Client: Here is the target, a radical SAM-linked protein from Eubacteriales, or possibly one domain of it: MNSKHRLLFCKEGTAKYISHLDLMRTMQRAFLRAELPIRHTEGFNPHAFVSVALPLPVGHASRCELMDFELLDESLLEDVPSRMNPVLPEGLRVLEAYVSQRPFKELAYLRSRLELFYDRGGAEEAGRALRELFSRETLPVTKTSKRKGEIQIDLIPLVRDLEVSADKTVLTVTAIHLAQNPTVNPELLVSALSENVPDFVPDFASYLRLEPLDEALSLFR

And here is the starting nanobody: QVQLQESGGGLVQPGGSLRLSCAASGRTISDYYMSWFRQAPGKEREFVAVAERKTGRAFYADSVQGRFTVSRDDAKNTVYLQMNSLKPEDTAVYYCAIETATDDGFSRFYWGQGTQVTVSA

Structure prediction before any mutation:
């Protein structure tokens, strides 16, 4: 059992646009400003040692981000949220801090919610189209890799429990998707629409990471 | 409900400047995340800029960093986008949006009508 500690935090509002690198720097600085003694890396330029479970794409929101750290004074653990929150930028908020019991490799799935906006209506029709795509035996989509160019990935084995609801202009989608090996970015659901039913490409999409899940689809913490 | 009205768009030469305004009515903007997006023909609406409610700290898309400045005036219930060093690639309809901070941490976007910005010689 590793003795590392874990933060649960959200990333929303303006904080959605903080890059992964800047998030790491922001959190490291927050520990310092909160006067929380945590383990640092070794070497010439030591910095606070923190590890994020899964990167969140820029522009995506989350209520369930996880970061590991090692608090050197265990008596301060209960104080971590109240000490960090006043020094964090708007939209980053620590919800809990606790002793880590499970390694990040046990994080198998994510539950996500998407909202797809259709300025001129048609969201209900887009929802029916999306359900039809996921009723197929295969659903290959193009994923652009920065080093490999375009590759194909079949979403059917990687996405499950897809649910849709709509009003005239907004289609709400929830789904469970593979978190690692491979990582499924929920933007690929919009790619499926653009490649197969381009008339239902939304004018705008927003994304919320709701829950990390283990292999049994139970909440991972 | 909340209504958003953008203004200040127009035709401008490359290298020029424009200042967009977004006036809100029906609700005070101090409770909301206010942002600018833009949409070129045939493309998805993309993020441009957002300012924090309390501090005014701003975040920008990489493509506009250093050229655009977002600000808010809560007393006037208005958000601004100062656009400098404009390029043809900045040609788009610019939208102001309100993102609500709801109980579940996820919200709907409320959009203005948009204002056209065209950058050409």
């Amino acid at each position: 059992m590793n003795s590392k500690h874990r933060l649960l935090f959200c990333k929303e509002g303006t904080a959605k646009y903080i890059s992964h690198l800047d998030l790491m720097r922001t959190m490291q600085r927050a520990f310092l400003r909160a006067e929380l003694p945590i383990r640092h890396t070794e070497g010439f330029n030591p910095h606070a040692f923190v590890s994020v479970a899964l990167p969140l794409p820029v522009g995506h929101a989350s209520r369930c981000e996880l970061m590991d750290f090692e608090l050197l004074d265990e008596s301060l653990l209960e104080d971590v949220p109240s000490r960090m929150n006043p020094v964090l930028p708007e939209g980053l908020r620590v919800l809990e801090a606790y002793v880590s019991q499970r390694p990040f490799k046990e994080l198998a799935y994510l539950r996500s919610r998407l909202e797809l906006f259709y300025d001129r209506g048609g969201a209900e029709e887009a929802g029916r189209a999306l359900r039809e795509l996921f009723s197929r035996e295969t659903l290959p989509v193009t994923k652009t890799s920065k080093r490999k160019g375009e590759i194909q990935i079949d979403l059917i084995p990687l996405v499950r429990d897809l649910e849709v609801s709509a009003d005239k202009t907004v289609l709400t989608v929830t789904a469970i998707h593979l978190a690692q090996n491979p990582t499924v970015n929920p933007e690929l659901l919009v790619s499926a629409l653009s490649e197969n039913v381009p008339d239902f490409v939304p004018d705008f999409a927003s994304y919320l990471r709701l829950e990390p899940l283990d292999e049994a689809l139970s909440l991972f913490r | 409900q909340v209504q958003l009205q953008e203004s200040g768009g127009g035709l401008v030469q490359p290298g020029g400047s424009l200042r967009l305004s977004c006036a809100a009515s029906g609700r005070t903007i101090s409770d909301y995340y206010m942002s600018w997006f833009r949409q070129a023909p045939g493309k998805e609406r993309e993020f441009v800029a957002v300012a924090e409610r309390k501090t005014g700290r701003a975040f920008y898309a990489d493509s506009v960093q250093g050229r655009f400045t977002v600000s808010r005036d809560d007393a006037k219930n208005t958000v601004y986008l100062q656009m400098n060093s404009l390029k043809p690639e900045d040609t788009a309809v610019y939208y102001c949006a309100i993102e609500t901070a709801t109980d579940d941490g996820f919200s709907r976007f409320y959009w203005g009508q948009g204002t056209q910005v065209t950058v050409s010689a």

Where do they meet?

Consultant: All structures and binding effects here are predicted, not measured. Numbering runs sequentially along each chain, without an antibody scheme. The binder's CDR1 and CDR2 cover a patch around target Thr14, Tyr17 and Glu90. Its framework meets target Asp119, Asp203 and Phe204, while CDR3 lies across the target strands carrying Arg113, Glu115 and Ser206 to Leu208.

Client: What does F106E in CDR3 do?

Consultant: Predicted affinity decreases. The binder's Phe106 rests against target Arg113, Glu115, Ser206, Tyr207 and Leu208. Glutamate keeps only the Arg113 packing and sits near Glu115, which probably repels it. Binder Asp104 also loses its salt bridge. The starting design remains the baseline.

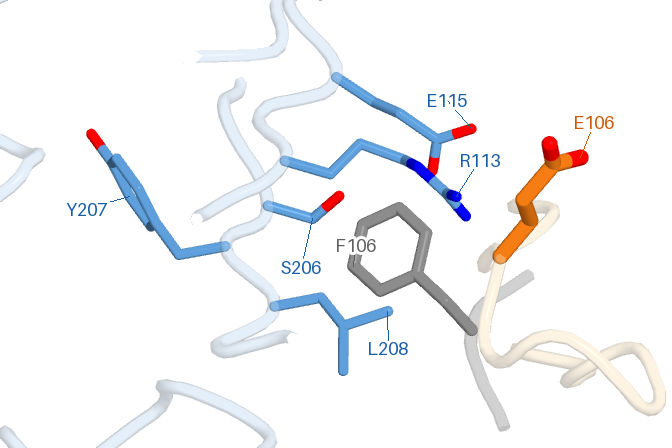
F106E, with the old side chain gray, the new one orange, and target Arg113, Glu115 and Ser206 to Leu208 blue. These views use one predicted model apiece and draw its polar contacts as dashes; the discussion ignores those that don't recur across predictions.

Client: And D104W, in the same loop?

Consultant: Predicted affinity increases, making this mutant the baseline. Aspartate's salt bridge to target Arg113 gives way to a tryptophan that just grazes target Arg63, and binder Phe106 loses target Ser206 and Tyr207. These contacts don't explain the gain.

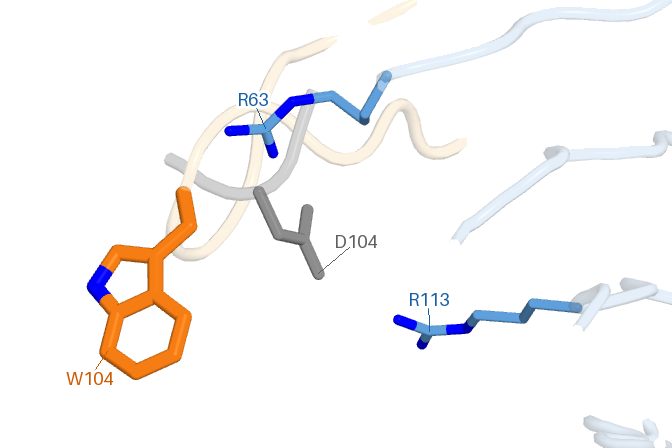
D104W with target Arg63 and Arg113.

Client: What about A101Y, also in CDR3?

Consultant: Predicted affinity is essentially unchanged. Alanine has no stable contact, whereas tyrosine lies against target Glu12 and Gly13 and hydrogen-bonds to the Gly13 backbone. Binder Phe106 loses target Leu208, perhaps offsetting this. The change is not kept.

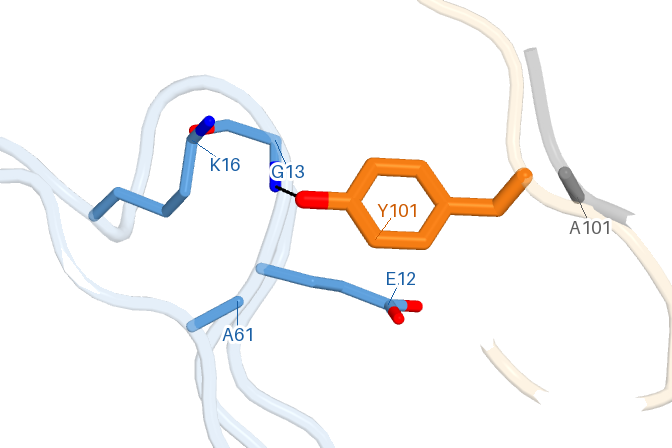
A101Y with target Glu12, Gly13, Lys16 and Ala61.

Client: How does E52H in CDR2 fare?

Consultant: Predicted affinity decreases sharply, so Glu52 stays. Glutamate's packing against target Thr14 and Glu90 is replaced by a histidine hydrogen bond to Glu90. Meanwhile, binder Arg53 and Lys54 lose their backbone hydrogen bonds to that residue. This may outweigh the new contacts of binder Phe106 with target Tyr207 and binder Ser107 with target Lys16.

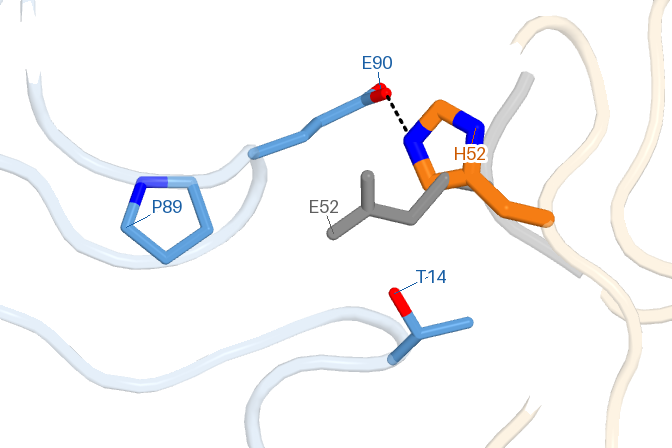
E52H with target Thr14, Pro89 and Glu90.

Client: What happens with R108M in CDR3?

Consultant: There is a large decrease in predicted affinity, and the baseline holds. Arginine only brushes target Glu115; with methionine there is no lasting contact, and the binder shifts on the target. A positive charge near Glu115 may help position it.

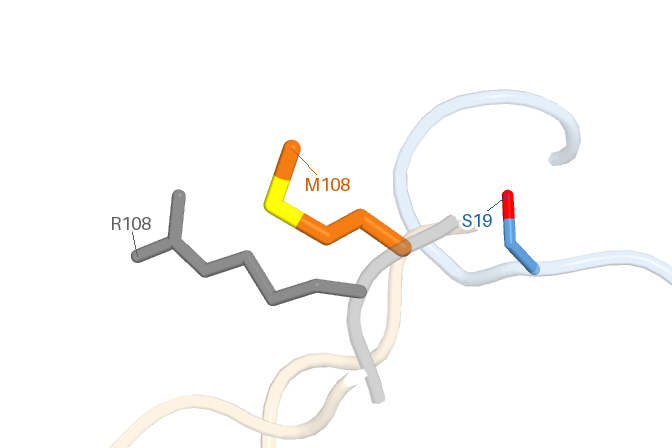
R108M with target Ser19, the old binder overlaid on the new pose.

Client: And F59N in CDR2?

Consultant: It decreases predicted affinity and is set aside. The phenyl ring nestles against target Thr14, Tyr17 and Ile18, whereas asparagine offers a hydrogen bond to the Thr14 backbone, apparently a poor trade for nonpolar contact. Binder Lys54 also loses its backbone hydrogen bond to target Glu90.

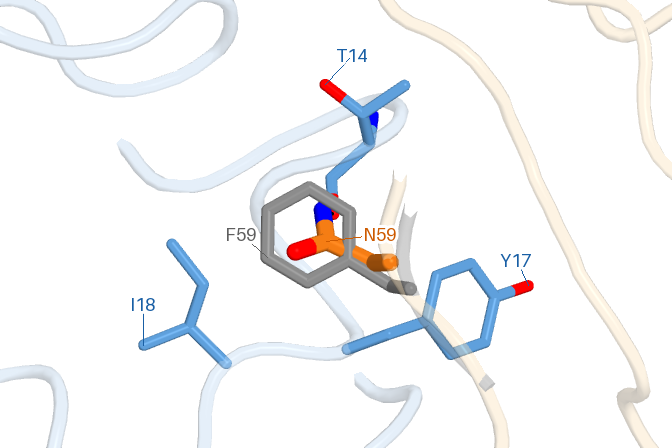
F59N with target Thr14, Tyr17 and Ile18.

Client: What does F106D do in CDR3?

Consultant: Predicted affinity decreases, so Phe106 remains. In this baseline the ring contacts target Arg113 and Leu208. The short aspartate loses both and, like glutamate, brings a negative charge near target Glu115.

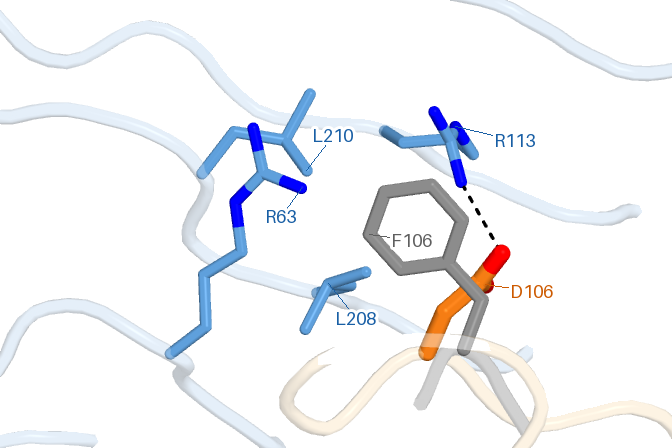
F106D with target Arg63, Arg113, Leu208 and Leu210.

Client: How about Y33F in CDR1?

Consultant: This mutant's predicted affinity decreases, and it is dropped. Either ring touches target Gly13, Thr14 and Glu90, but with the hydroxyl gone, binder Glu52 no longer rests against Thr14. The cost may therefore be indirect.

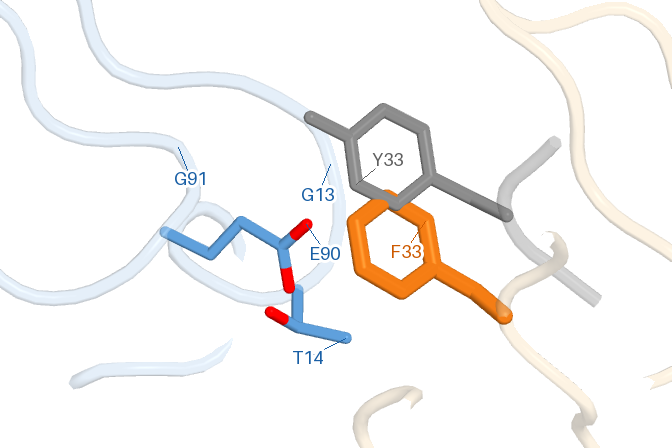
Y33F with target Gly13, Thr14, Glu90 and Gly91.

Client: And Y33P?

Consultant: Predicted affinity increases, so Y33P joins D104W in the baseline. Of tyrosine's partners, the compact proline keeps only target Thr14. Hydrogen bonds appear from binder Glu52 to Thr14 and from binder Ser107 to target Lys16. These may compensate for the losses: binder Arg45 parts from target Phe204, and target Glu90 loses its packing with binder Glu52 and its backbone hydrogen bond with binder Arg53.

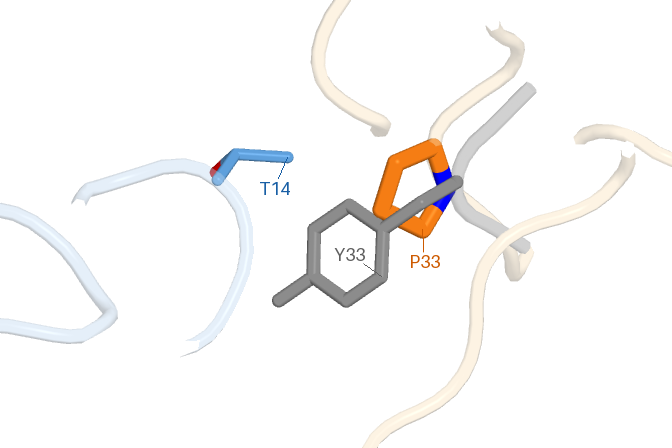
Y33P with target Thr14, the old binder overlaid on the new pose.

Client: What comes of F106S in CDR3?

Consultant: A decrease in predicted affinity, leaving the baseline as it is. The ring now spans target Arg113 to Glu115 and Ser206 to Leu208, while serine, probably too small for that surface, merely skims Arg113 and Glu115. Binder Trp104 gains contact with target Glu12, but binder Ser107 loses its hydrogen bond to target Lys16.

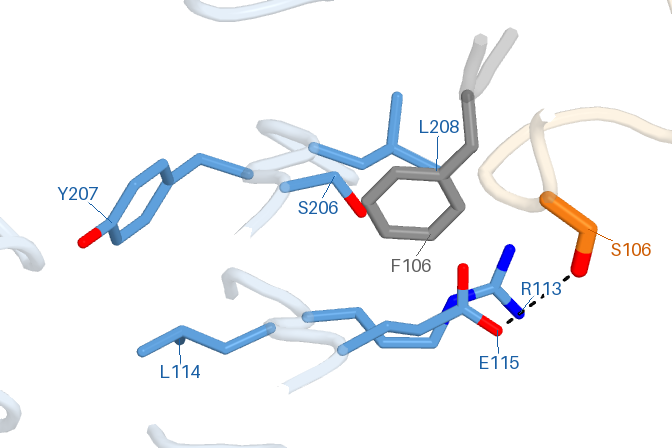
F106S with target Arg113 to Glu115 and Ser206 to Leu208.

Client: What about E52I in CDR2?

Consultant: Predicted affinity decreases steeply, and Glu52 is retained. Isoleucine still touches target Thr14, but its nonpolar side chain cannot supply glutamate's hydrogen bond. Together with the histidine mutant, this suggests that neither bulk nor polarity alone is enough here.

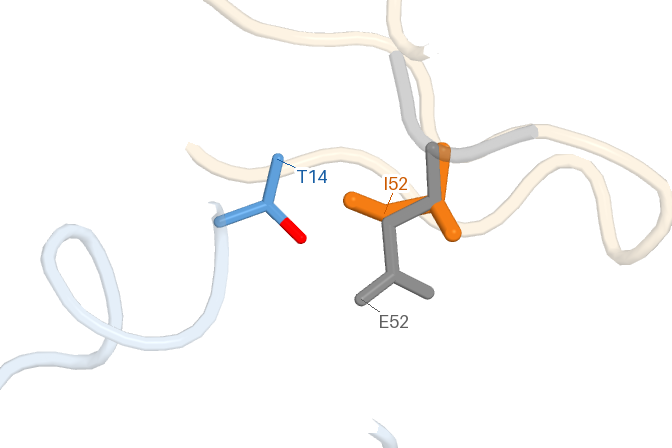
E52I with target Thr14.

Client: How does W104N in CDR3 fare?

Consultant: It increases predicted affinity, so the baseline now carries Pro33 and Asn104. Tryptophan makes only glancing contact with target Arg63, Arg113 and Leu208, and asparagine with Leu208 alone. The contacts offer no clear reason, though both residues lack the original aspartate's charge, and the smaller, polar one may better suit the interface's edge.

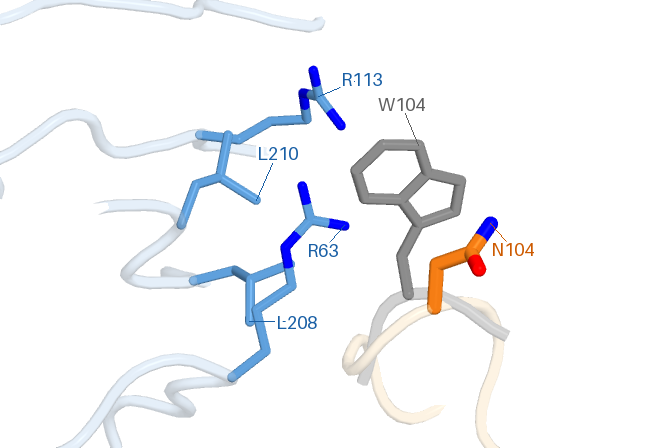
W104N with target Arg63, Arg113, Leu208 and Leu210.

Client: And R108L, in that same loop?

Consultant: Predicted affinity decreases greatly, so Arg108 stays. In this baseline it forms a salt bridge with target Glu115, while leucine finds no steady partner. Binder Asn104 gains a backbone hydrogen bond to target Arg113, but as with methionine, losing the positive charge seems costly.

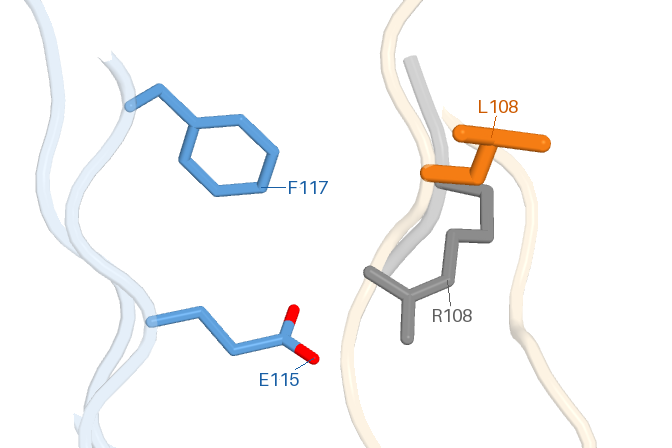
R108L with target Glu115 and Phe117.

Client: What does E99R in CDR3 do?

Consultant: It brings a large decrease in predicted affinity and is not kept. Glutamate only lightly touches target Gly13 and Thr14 here, and the mutant cannot be placed reliably, so its contacts are unknown. Repulsion from target Lys16, Glu99's salt-bridge partner in the starting design, is one possibility.

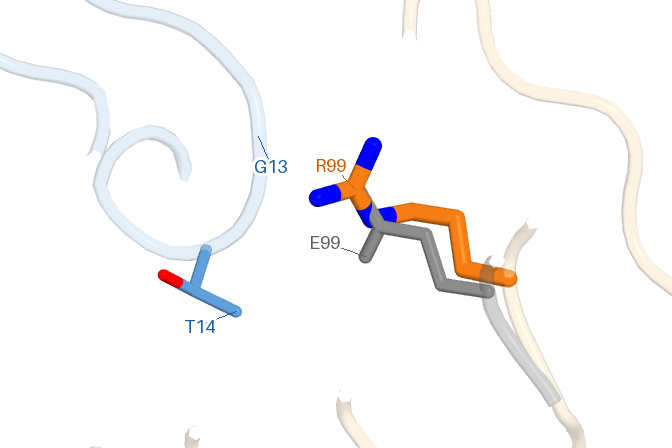
E99R with target Gly13 and Thr14.

Client: And F106L, further along CDR3?

Consultant: Predicted affinity decreases, and the baseline stands. Leucine preserves the contacts with target Glu115 and Ser206 to Leu208 but misses Arg113. A flat aromatic ring probably covers these strands better than a branched side chain.

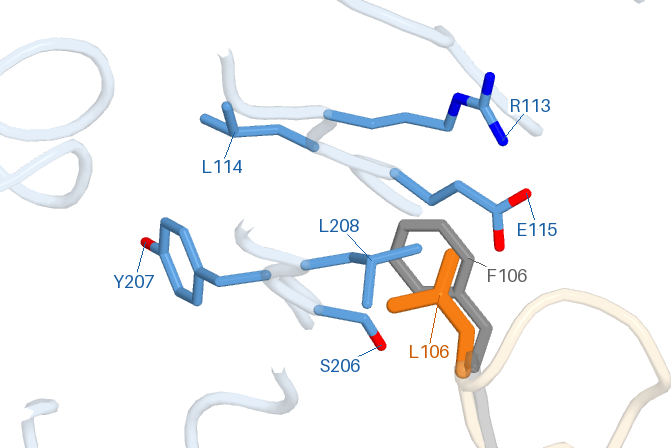
F106L with target Arg113 to Glu115 and Ser206 to Leu208.

Client: Which design is best overall?

Consultant: The one carrying Y33P and D104N, the latter reached by way of tryptophan. Its predicted affinity is far above the starting design's, and its interface is modelled with confidence: QVQLQESGGGLVQPGGSLRLSCAASGRTISDYPMSWFRQAPGKEREFVAVAERKTGRAFYADSVQGRFTVSRDDAKNTVYLQMNSLKPEDTAVYYCAIETATDNGFSRFYWGQGTQVTVSA

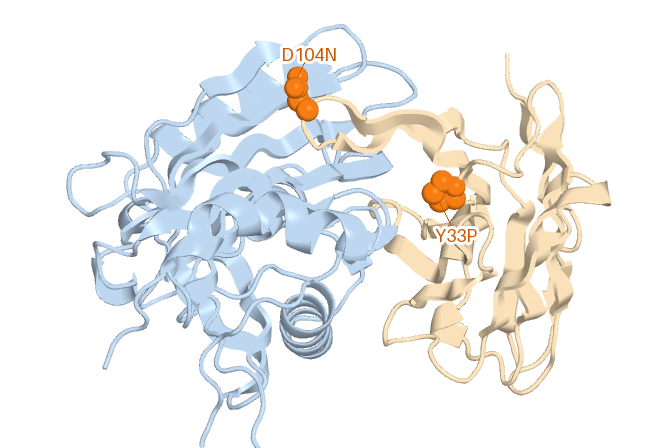
The final complex, with the target pale blue, the binder pale orange, and the side chains changed by Y33P and D104N as orange spheres.

Client: So what does this target want from a binder?

Consultant: The predictions favor aromatic side chains on three target surfaces: binder Phe106 across the strands bearing Arg113 and Leu208, binder Phe47 and Phe59 around Tyr17, helped by Val50, and binder Phe37, Phe109 and Trp111 around Phe204.

They also favor matched polar partners. The binder's Glu52 hydrogen-bonds to target Thr14, its Ser107 to target Lys16, and its Gln39 to target Asp203. Its Arg108, Arg53 and Arg45 form salt bridges with target Glu115, Glu90 and Asp119, respectively. Of all these binder positions, only 52, 59, 106 and 108 are tested by mutants; the rest are inferred from contacts.

Elsewhere on the binder, the predictions prefer proline to an aromatic ring at 33, and small, neutral asparagine at 104. They disfavor acidic or smaller residues at 106 and asparagine at 59, and most strongly histidine or isoleucine at 52, nonpolar replacements for Arg108, and a charge reversal at 99.